The target was glycerate kinase from Mycobacterium sp. Root135.

Target sequence: MGCTEIVLALGGSVSTDGGAGMLHALGAMLHSLRGRPLTLGINAIGNAAYLDLAGLDPRVANTTFTVVADVTNPLLGPYGAATAFGPSKGATHAQVVILERRLRGWSELVNAATGTDMTLTPGAGAAGGTGFAAMAVLGANFRHLVTPANPIVLDNP

Starting binder sequence: SDPNIHTVKKTVNGHTATVEVNLKKRKVIVELKPKNDDAESFDEIMQFAFKFMKKFFDMIYAQ

Modelled complex:
Amino acid sequence: MGCTEIVLALGGSVSTDGGAGMLHALGAMLHSLRGRPLTLGINAIGNAAYLDLAGLDPRVANTTFTVVADVTNPLLGPYGAATAFGPSKGATHAQVVILERRLRGWSELVNAATGTDMTLTPGAGAAGGTGFAAMAVLGANFRHLVTPANPIVLDNP
Amino acid sequence: SDPNIHTVKKTVNGHTATVEVNLKKRKVIVELKPKNDDAESFDEIMQFAFKFMKKFFDMIYAQ
């Protein structure tokens, strides 16, 4: 009876999507108000009305996930993903405000689908919010690494 | 080189995904490294990495 472990070494994300891209790759679907499935894109969470987790591989539930990142920021707030990292990705102040509102709406969909609230958990803001989605939907543990050049050193014998 | 460790890597438009499977430890390491702001190519390597991770589930649970 061996435990299956998956380590997600997240160097960053192209967009601040709250981890929606990862969840979609794992089989989750975002739906609009009319029930239409949304394709992945930069603005998919802005148009989403609900998150459908029925397509996730059921073996995910029997797997220990660990997110490894070099930051501990939460998803939301003055130290959240939008405010702390948006400007370094070229976001203007107005764009940061829009990103924060999109992430808050997204977090409400995830909280409703999971019955949890991981928005302020350390590391939830890592990789554009992918840490949040991993912890809330996949039950991931978070591990903070201080050696950003080689984030995959957790299991070297 | 350990025969229980298998590594696959994919690069698209500078973005890199590396998936390392350790069959003995039943452990997978998925590493995603973005390079630029091209979201389409990053989505492609992300889907590759998680598709391969799902194949690991198939291999483990087929026994």
């Amino acid at each position: 009876m061996g435990c299956t472990e998956i380590v997600l070494a997240l160097g960053g994300s192209v967009s601040t999507d709250g981890g929606a891209g990862m969840l979609h790759a794992l089989g989750a679907m975002l739906h609009s108000l009319r029930g239409r499935p949304l394709t992945l894109g930069i603005n998919a969470i802005g148009n989403a009305a609900y998150l459908d987790l029925a397509g996730l591989d059921p073996r995910v539930a029997n797997t220990t996930f660990t997110v490894v990142a070099d930051v501990t920021n939460p998803l939301l707030g003055p130290y959240g993903a939008a405010t702390a990292f948006g400007p370094s990705k070229g976001a203007t102040h107005a764009q940061v405000v829009i990103l924060e509102r999109r992430l808050r709406g997204w977090s409400e969909l995830v909280n409703a689908a999971t019955g949890t609230d991981m928005t302020l958990t350390p590391g939830a803001g890592a990789a554009g919010g992918t840490g949040f989605a991993a912890m809330a939907v996949l039950g991931a543990n978070f591990r903070h690494l201080v050696t950003p050049a080689n984030p995959i050193v957790l299991d070297n014998p | 080189s350990d025969p229980n460790i298998h590594t696959v890597k994919k690069t698209v438009n500078g973005h890199t995904a590396t998936v390392e499977v350790n069959l003995k430890k039943r452990k997978v390491i998925v590493e995603l490294k973005p390079k630029n702001d091209d979201a389409e190519s990053f989505d492609e390597i992300m889907q590759f990495a998680f598709k391969f991770m799902k194949k690991f589930f198939d291999m483990i649970y087929a026994q």

All structures were computer models, and every effect on binding was predicted from them rather than measured.

## Round 1: D37Y and K54F

Binder loop residue D37 only grazed target V14, and helix residue K54 lightly touched target A25, D57 and R59. The double mutant was predicted to bind more weakly, so the starting sequence remained the working design. Y37 reached a broad target patch including K89, Q95 and L99, and F54 rested on target D57. Binder D43, however, approached the like-charged target D17, which may have offset these gains.

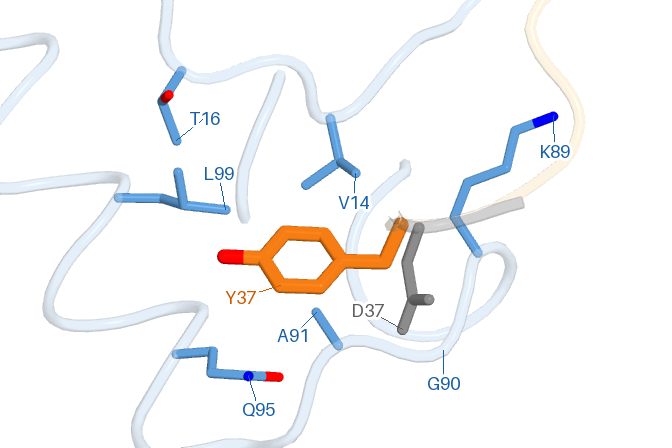
D37Y near target V14, K89, Q95 and L99, with the old binder overlaid on the new pose (old side chain gray, new orange, target residues blue). Only one of the repeated predictions is pictured each time, with dashes for its possible hydrogen bonds; the description keeps to bonds found in a majority of the models.

## Round 2: F50L and D58Q

On the binder helix, F50 sat among target L8, M22, A25 and L26, and D58 formed a salt bridge with target R59. Predicted binding was far weaker, and the pair was discarded. L50 retained only target M22, while Q58 hydrogen-bonded to target R59. Leucine probably underfilled the hydrophobic patch, although the lost charge pair could also have contributed.

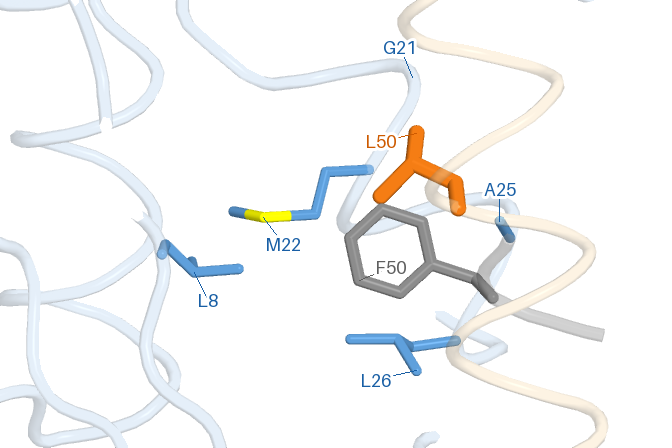
F50L beside target L8, M22, A25 and L26.

## Round 3: I29E and D38N

I29, on the binder's third strand, lay against target V7 and I152, while loop residue D38 brushed target V14. The variant was predicted to bind more weakly and was dropped. E29 kept target V7 but lost I152, and N38 had no consistent contact. A carboxylate was probably a poor partner for these two nonpolar side chains.

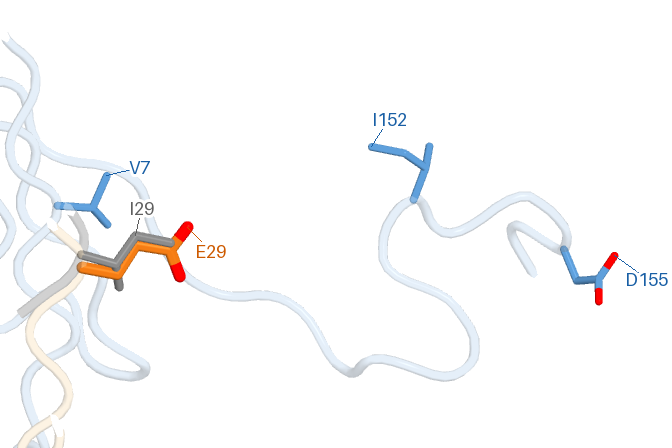
I29E with target V7, I152 and D155.

## Round 4: H15M and F57N

H15, on the binder's second strand, had marginal contact with target V14, and helix residue F57 rested against target I6 and R59. The mutant was predicted to bind far more weakly and was not kept. It could not be placed reliably on the target, so its contacts were unknown. Loss of the aromatic ring covering target I6 was a plausible cause.

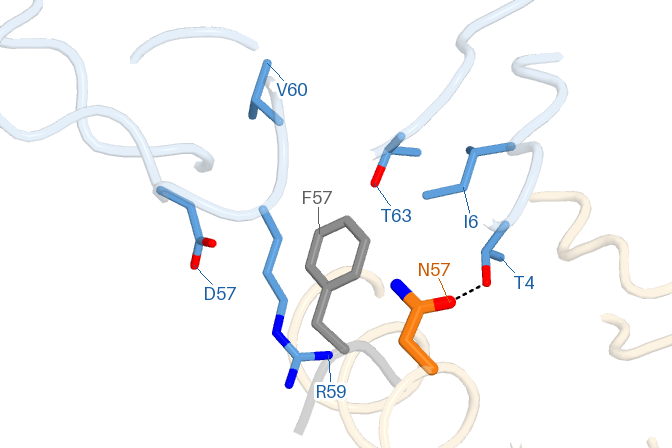
F57N near target I6, R59, V60 and T63.

## Round 5: V30F and F57E

Binder V30 paired its strand backbone with target V7 and A9 and contacted L8, while binder F57 covered target I6 and R59. Modelled binding was much weaker, leaving the working design unchanged. In a shifted pose, F30 met target I6 and kept its backbone pairing only with V7, E57 had no stable partner, and neighboring backbone hydrogen bonds broke. The bulky ring may have pried the strands apart as the helix lost a hydrophobic anchor.

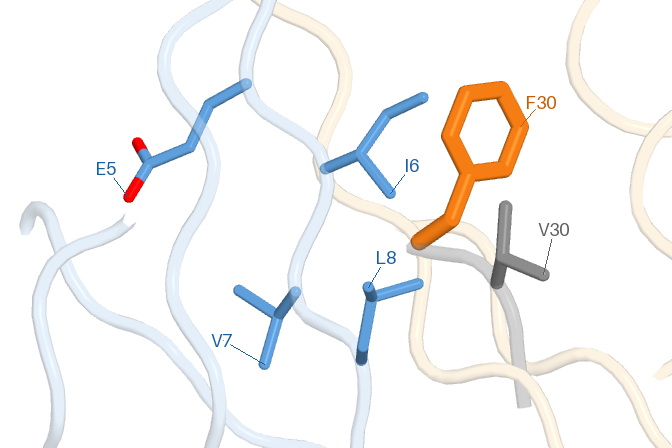
V30F alongside target E5, I6, V7 and L8.

## Round 6: Q47R and F57D

Binder helix residue Q47 skimmed target H24, A25 and L40, and F57 lay on target I6 and R59. This pair was predicted to bind far more weakly and was rejected. No dependable binding geometry emerged. All three polar replacements of F57 had accompanied large losses, suggesting a need for a hydrophobic side chain there, although none was tested alone.

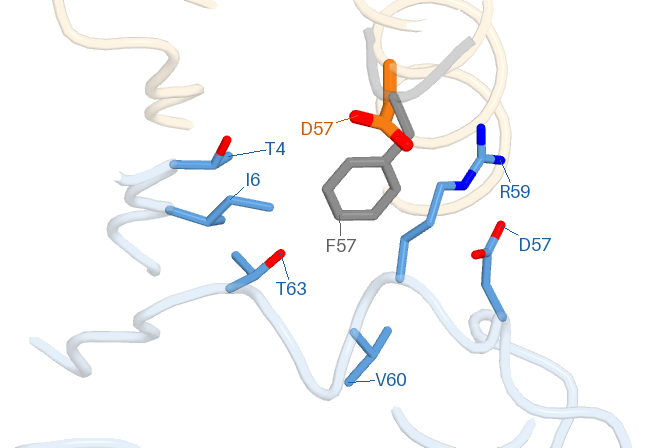
F57D overlaid on the earlier design's pose, near target I6, D57, R59 and V60.

## Round 7: K27E and N36D

Binder strand residue K27 lay against target E5, and loop residue N36 grazed target V14. The prediction was for weaker binding, and neither mutation was retained. D36 stayed peripheral, whereas E27 placed a negative charge beside target E5, making repulsion the likelier explanation.

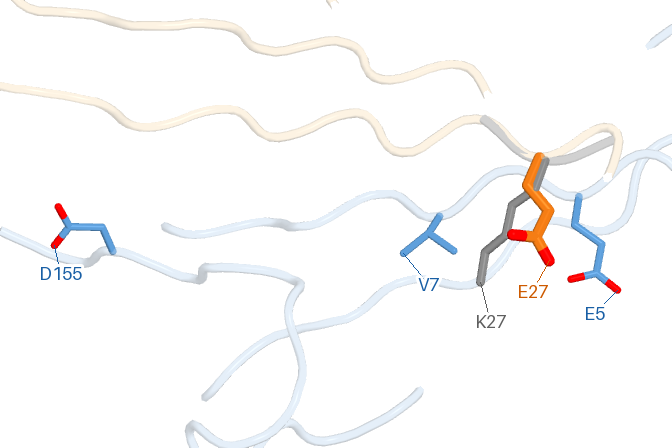
K27E with target E5, V7 and D155.

## Round 8: E31P and N36H

Binder E31 contacted target A9 and I152 from the third strand, and N36 lay at the fringe of target V14. The variant was predicted to bind far more weakly and was set aside. The binder shifted, leaving P31 scarcely touching target A9 and H36 without a lasting contact. Binder L32 lost its backbone hydrogen bond to target G11. Proline, which restricts the backbone and lacks an amide hydrogen, probably distorted the pairing strand.

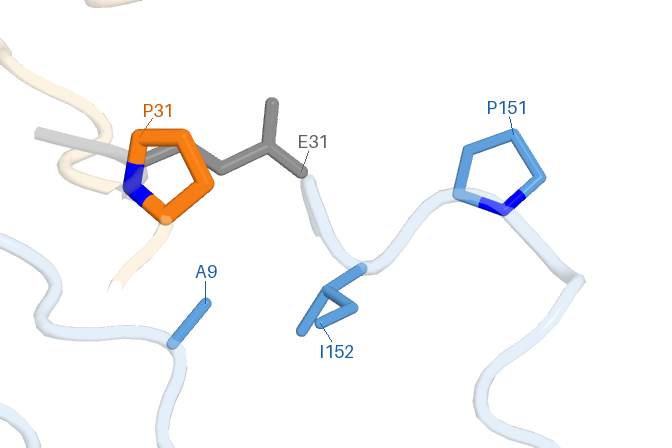
E31P beside target A9, P151 and I152.

## Round 9: E31L and M46W

Binder E31 touched target A9 and I152, while helix residue M46 lay over target G21 and M22. Computed binding was weaker, so the working design stood. L31 contacted target A9 and P151, and W46 added target L10 and T130 to methionine's partners. The contacts did not explain the loss, though tryptophan may have crowded the site.

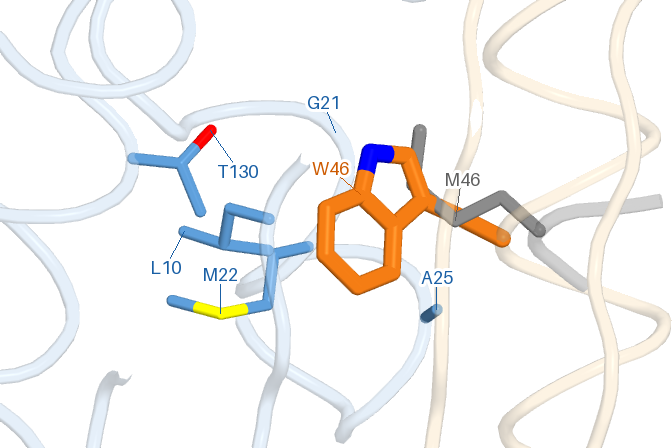
M46W among target L10, G21, M22 and T130.

## Round 10: R26E and K27G

Early in the binder's third strand, R26 leaned on target T4 and paired its backbone with target E5, which K27 also contacted. The mutant was predicted to bind more weakly and was discarded. Both new residues made only glancing contacts, and the backbone bond from position 26 disappeared. Glycine's flexibility and the loss of two positive charges near an acidic residue may have loosened this end of the strand.

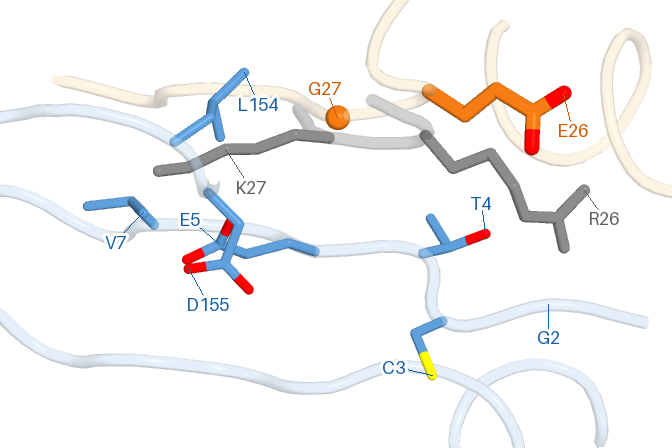
R26E and K27G near target T4, E5, L154 and D155.

## Round 11: R26W and D58E

Binder R26 engaged target T4 and E5, and D58 was salt-bridged to target R59. Predicted binding weakened, and the pair was dropped. W26 preserved the backbone bond to target E5 but lay against M1 instead of T4, while E58 hardly engaged target R59. Despite having the same charge, the longer glutamate apparently fitted the salt bridge less well.

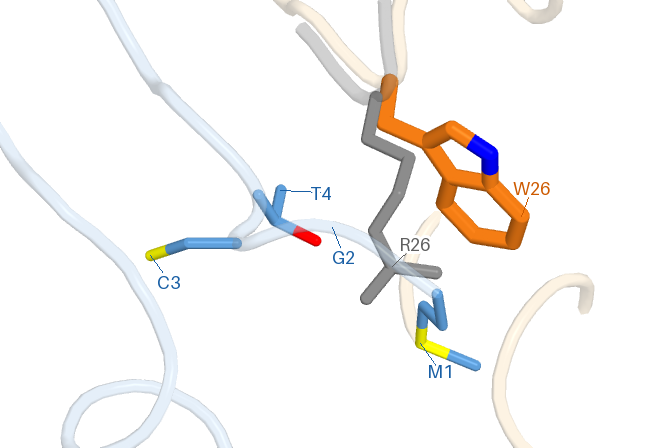
R26W with target M1, G2, C3 and T4.

## Round 12: V30T and A39R

Binder V30 contacted target L8 within the paired strands, and helix residue A39 brushed target V14. The variant was predicted to bind more weakly and was not adopted. T30 kept the backbone bonds to target V7 and A9, but both it and binder F50 lost target L8. R39 only skimmed target T16 and I42. Threonine resembles valine in shape, but its hydroxyl probably suited this nonpolar site poorly.

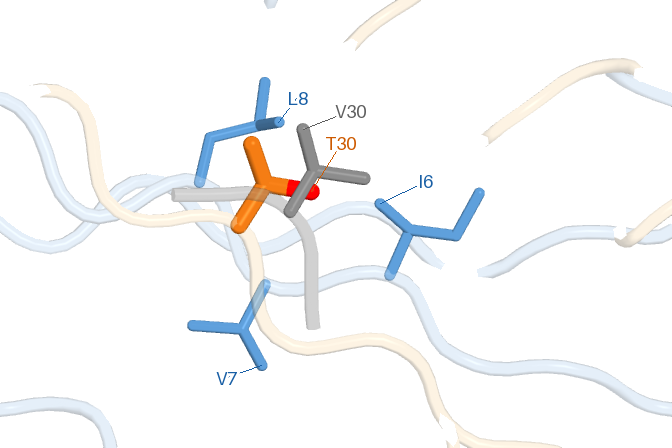
V30T beside target I6, V7 and L8.

## Round 13: K25E and K27E

Binder loop residue K25 had no persistent target contact, while K27 rested on target E5. The two charge reversals gave weaker predicted binding and were rejected. E25 grazed target C3, and E27 again sat close to target E5, consistent with the repulsion inferred in round 7.

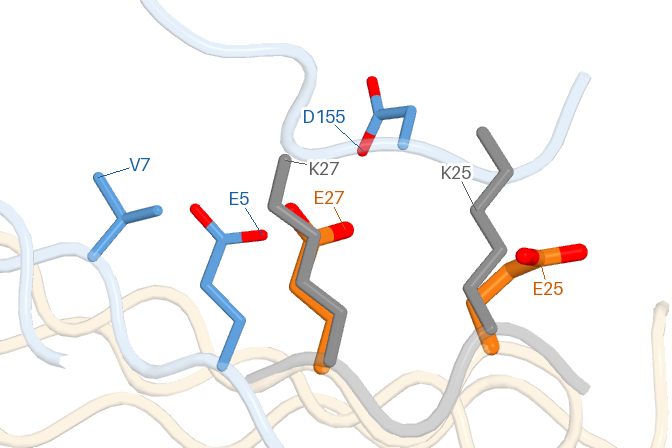
K27E and K25E with target E5, V7 and D155.

## Round 14: K27E and M46Q

Binder K27 adjoined target E5, and M46 covered target G21 and M22. This combination was expected to bind more weakly, so the starting sequence was still the working design. E27 faced the same like charge, and Q46 made only faint contact with target D17, G21 and M22. Any cost of the polar glutamine could not be separated from that of K27E.

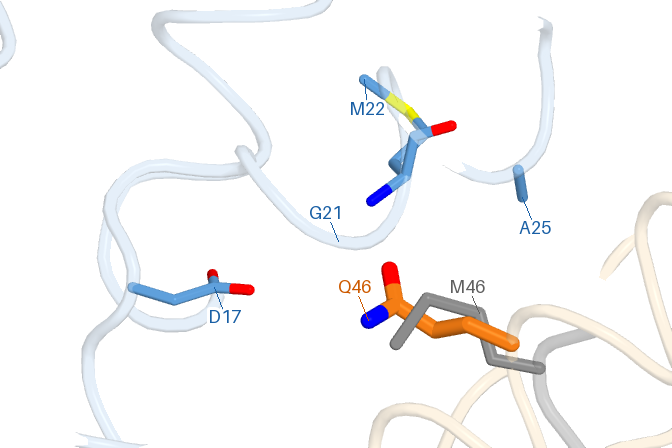
M46Q near target D17, G21, M22 and A25.

## Round 15: H15F and D37S

Binder H15, in the second strand, and D37, in a loop, each only grazed target V14. The mutant was predicted to bind more tightly and became the working design. Neither new residue held a consistent target contact, but the pose shifted. Binder K25 gained a salt bridge to target D155, binder L32 met target L10, and binder F42 met target S15. Meanwhile, binder M46 lost target G21, and F50 lost target L8 and A25. The benefit seemed indirect and could not be assigned to either mutation.

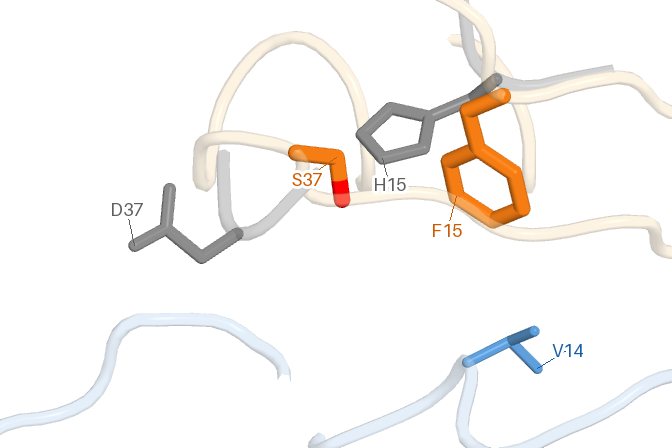
H15F and D37S with target V14, the old binder overlaid on the new pose.

## Round 16: K27Y and F50V

In the new working design, binder K27 contacted target E5 and formed a salt bridge and a hydrogen bond with target D155. Binder F50 lay on target G21 and M22. The variant was predicted to bind more weakly and was not carried forward. Y27 rested on target L154 instead, V50 contacted target A25 and L26, and binder K54 lost its salt bridge to target D57. Lost charge pairs and a smaller hydrophobic side chain were both plausible causes.

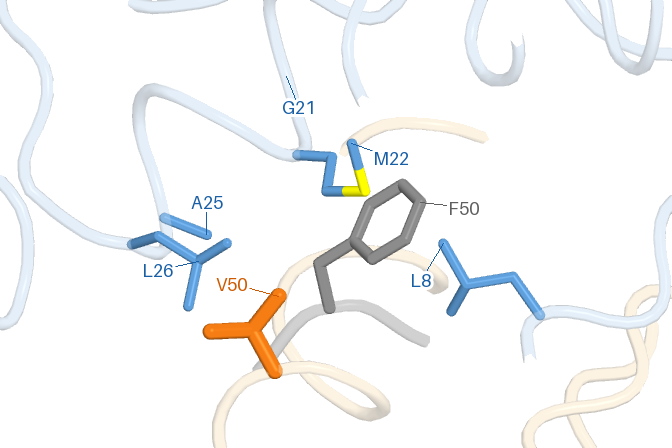
F50V among target G21, M22, A25 and L26.

## Round 17: V28I and M46A

Binder V28 paired its strand backbone with target E5 and V7, while helix residue M46 now only brushed target T130. Predicted binding was tighter, and both mutations joined the working design. I28 kept the backbone bonds and added contact with target I6, while A46 had no regular partner. Binder F42 gained target A127, and the backbone bond from binder R26 moved from target E5 to T4. Isoleucine's extra carbon may have improved packing, and alanine may have let the helix settle, but neither effect was isolated.

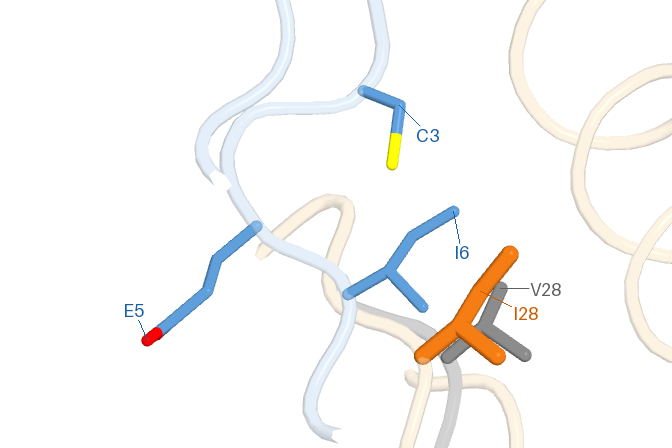
V28I beside target C3, E5 and I6.

## Round 18: M53W and Y61Q

On the binder helix, M53 contacted target I6 and L26. Y61 lay against target G2, C3 and R59 and hydrogen-bonded to the C3 backbone. The mutant was predicted to bind far more weakly and was discarded. The pose moved, with W53 meeting target L8 and M22 and Q61 hydrogen-bonding to target D57 and R59. Binder I28 and V30 lost target I6 and L8, respectively, and K27 lost its salt bridge to target E5. Tryptophan may have disrupted the core packing, while glutamine gave up tyrosine's hold on the target's N-terminus.

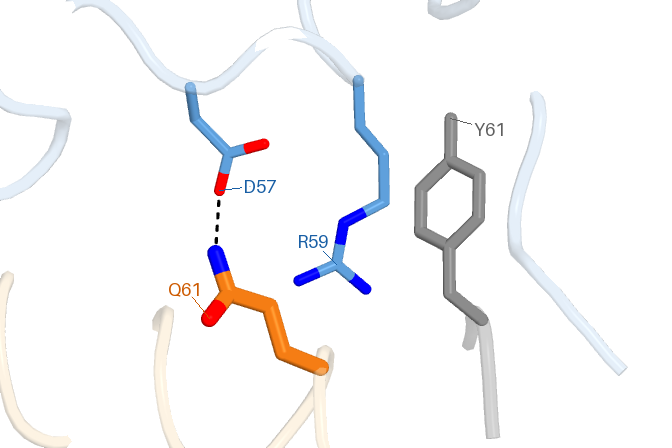
Y61Q with target D57 and R59, the old binder overlaid on the new pose.

## Final design

The best design was that of round 17, carrying H15F, V28I, D37S and M46A. It was predicted to bind far more tightly than the starting binder, and its interface was modelled with confidence.

Final binder sequence: SDPNIHTVKKTVNGFTATVEVNLKKRKIIVELKPKNSDAESFDEIAQFAFKFMKKFFDMIYAQ

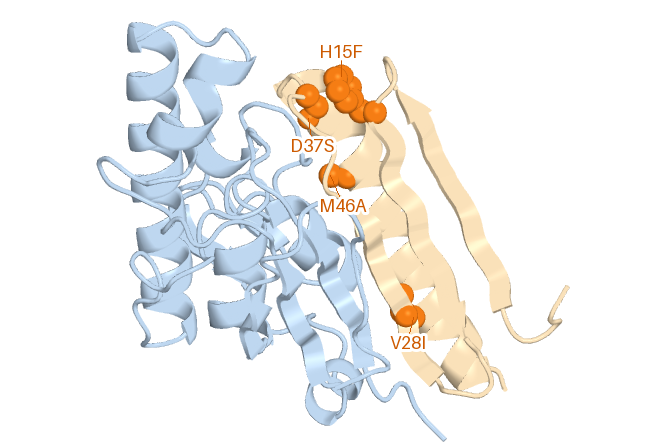
The final complex, with the target pale blue, the binder pale orange and the side chains that differ from the start as orange spheres.

## What the predictions favored

The predictions favored a binder strand, residues 26 to 32, paired backbone to backbone with target T4 to A9. Its preferred side chains were branched and nonpolar, with isoleucine at 28 against target I6, valine at 30 against target L8, and isoleucine retained at 29. Arginine at 26 lay along the target's N-terminus, and lysine at 27 complemented target E5 and D155.

The binder helix supplied a mostly aromatic face. F42 covered target S13 to S15 and A127, F50 met target M22 and T130, and the flexible M53 fitted against target I6 and L26. F57 and Y61 together covered target C3, I6 and R59. Binder K54 and D58 added salt bridges to target D57 and R59, respectively. Small residues sufficed at binder positions 37 and 46, where large aromatics added contacts without improving predicted binding.

Because mutations came in pairs, individual preferences remained inferences. Within that limit, the predictions argued against polar residues at binder position 57, smaller ones at 50, acidic ones at 26, 27 or 29, bulk or polarity at 30, and proline in the pairing strand. They also disfavored replacing D58, or combining a bulkier residue at 53 with loss of the aromatic ring at 61.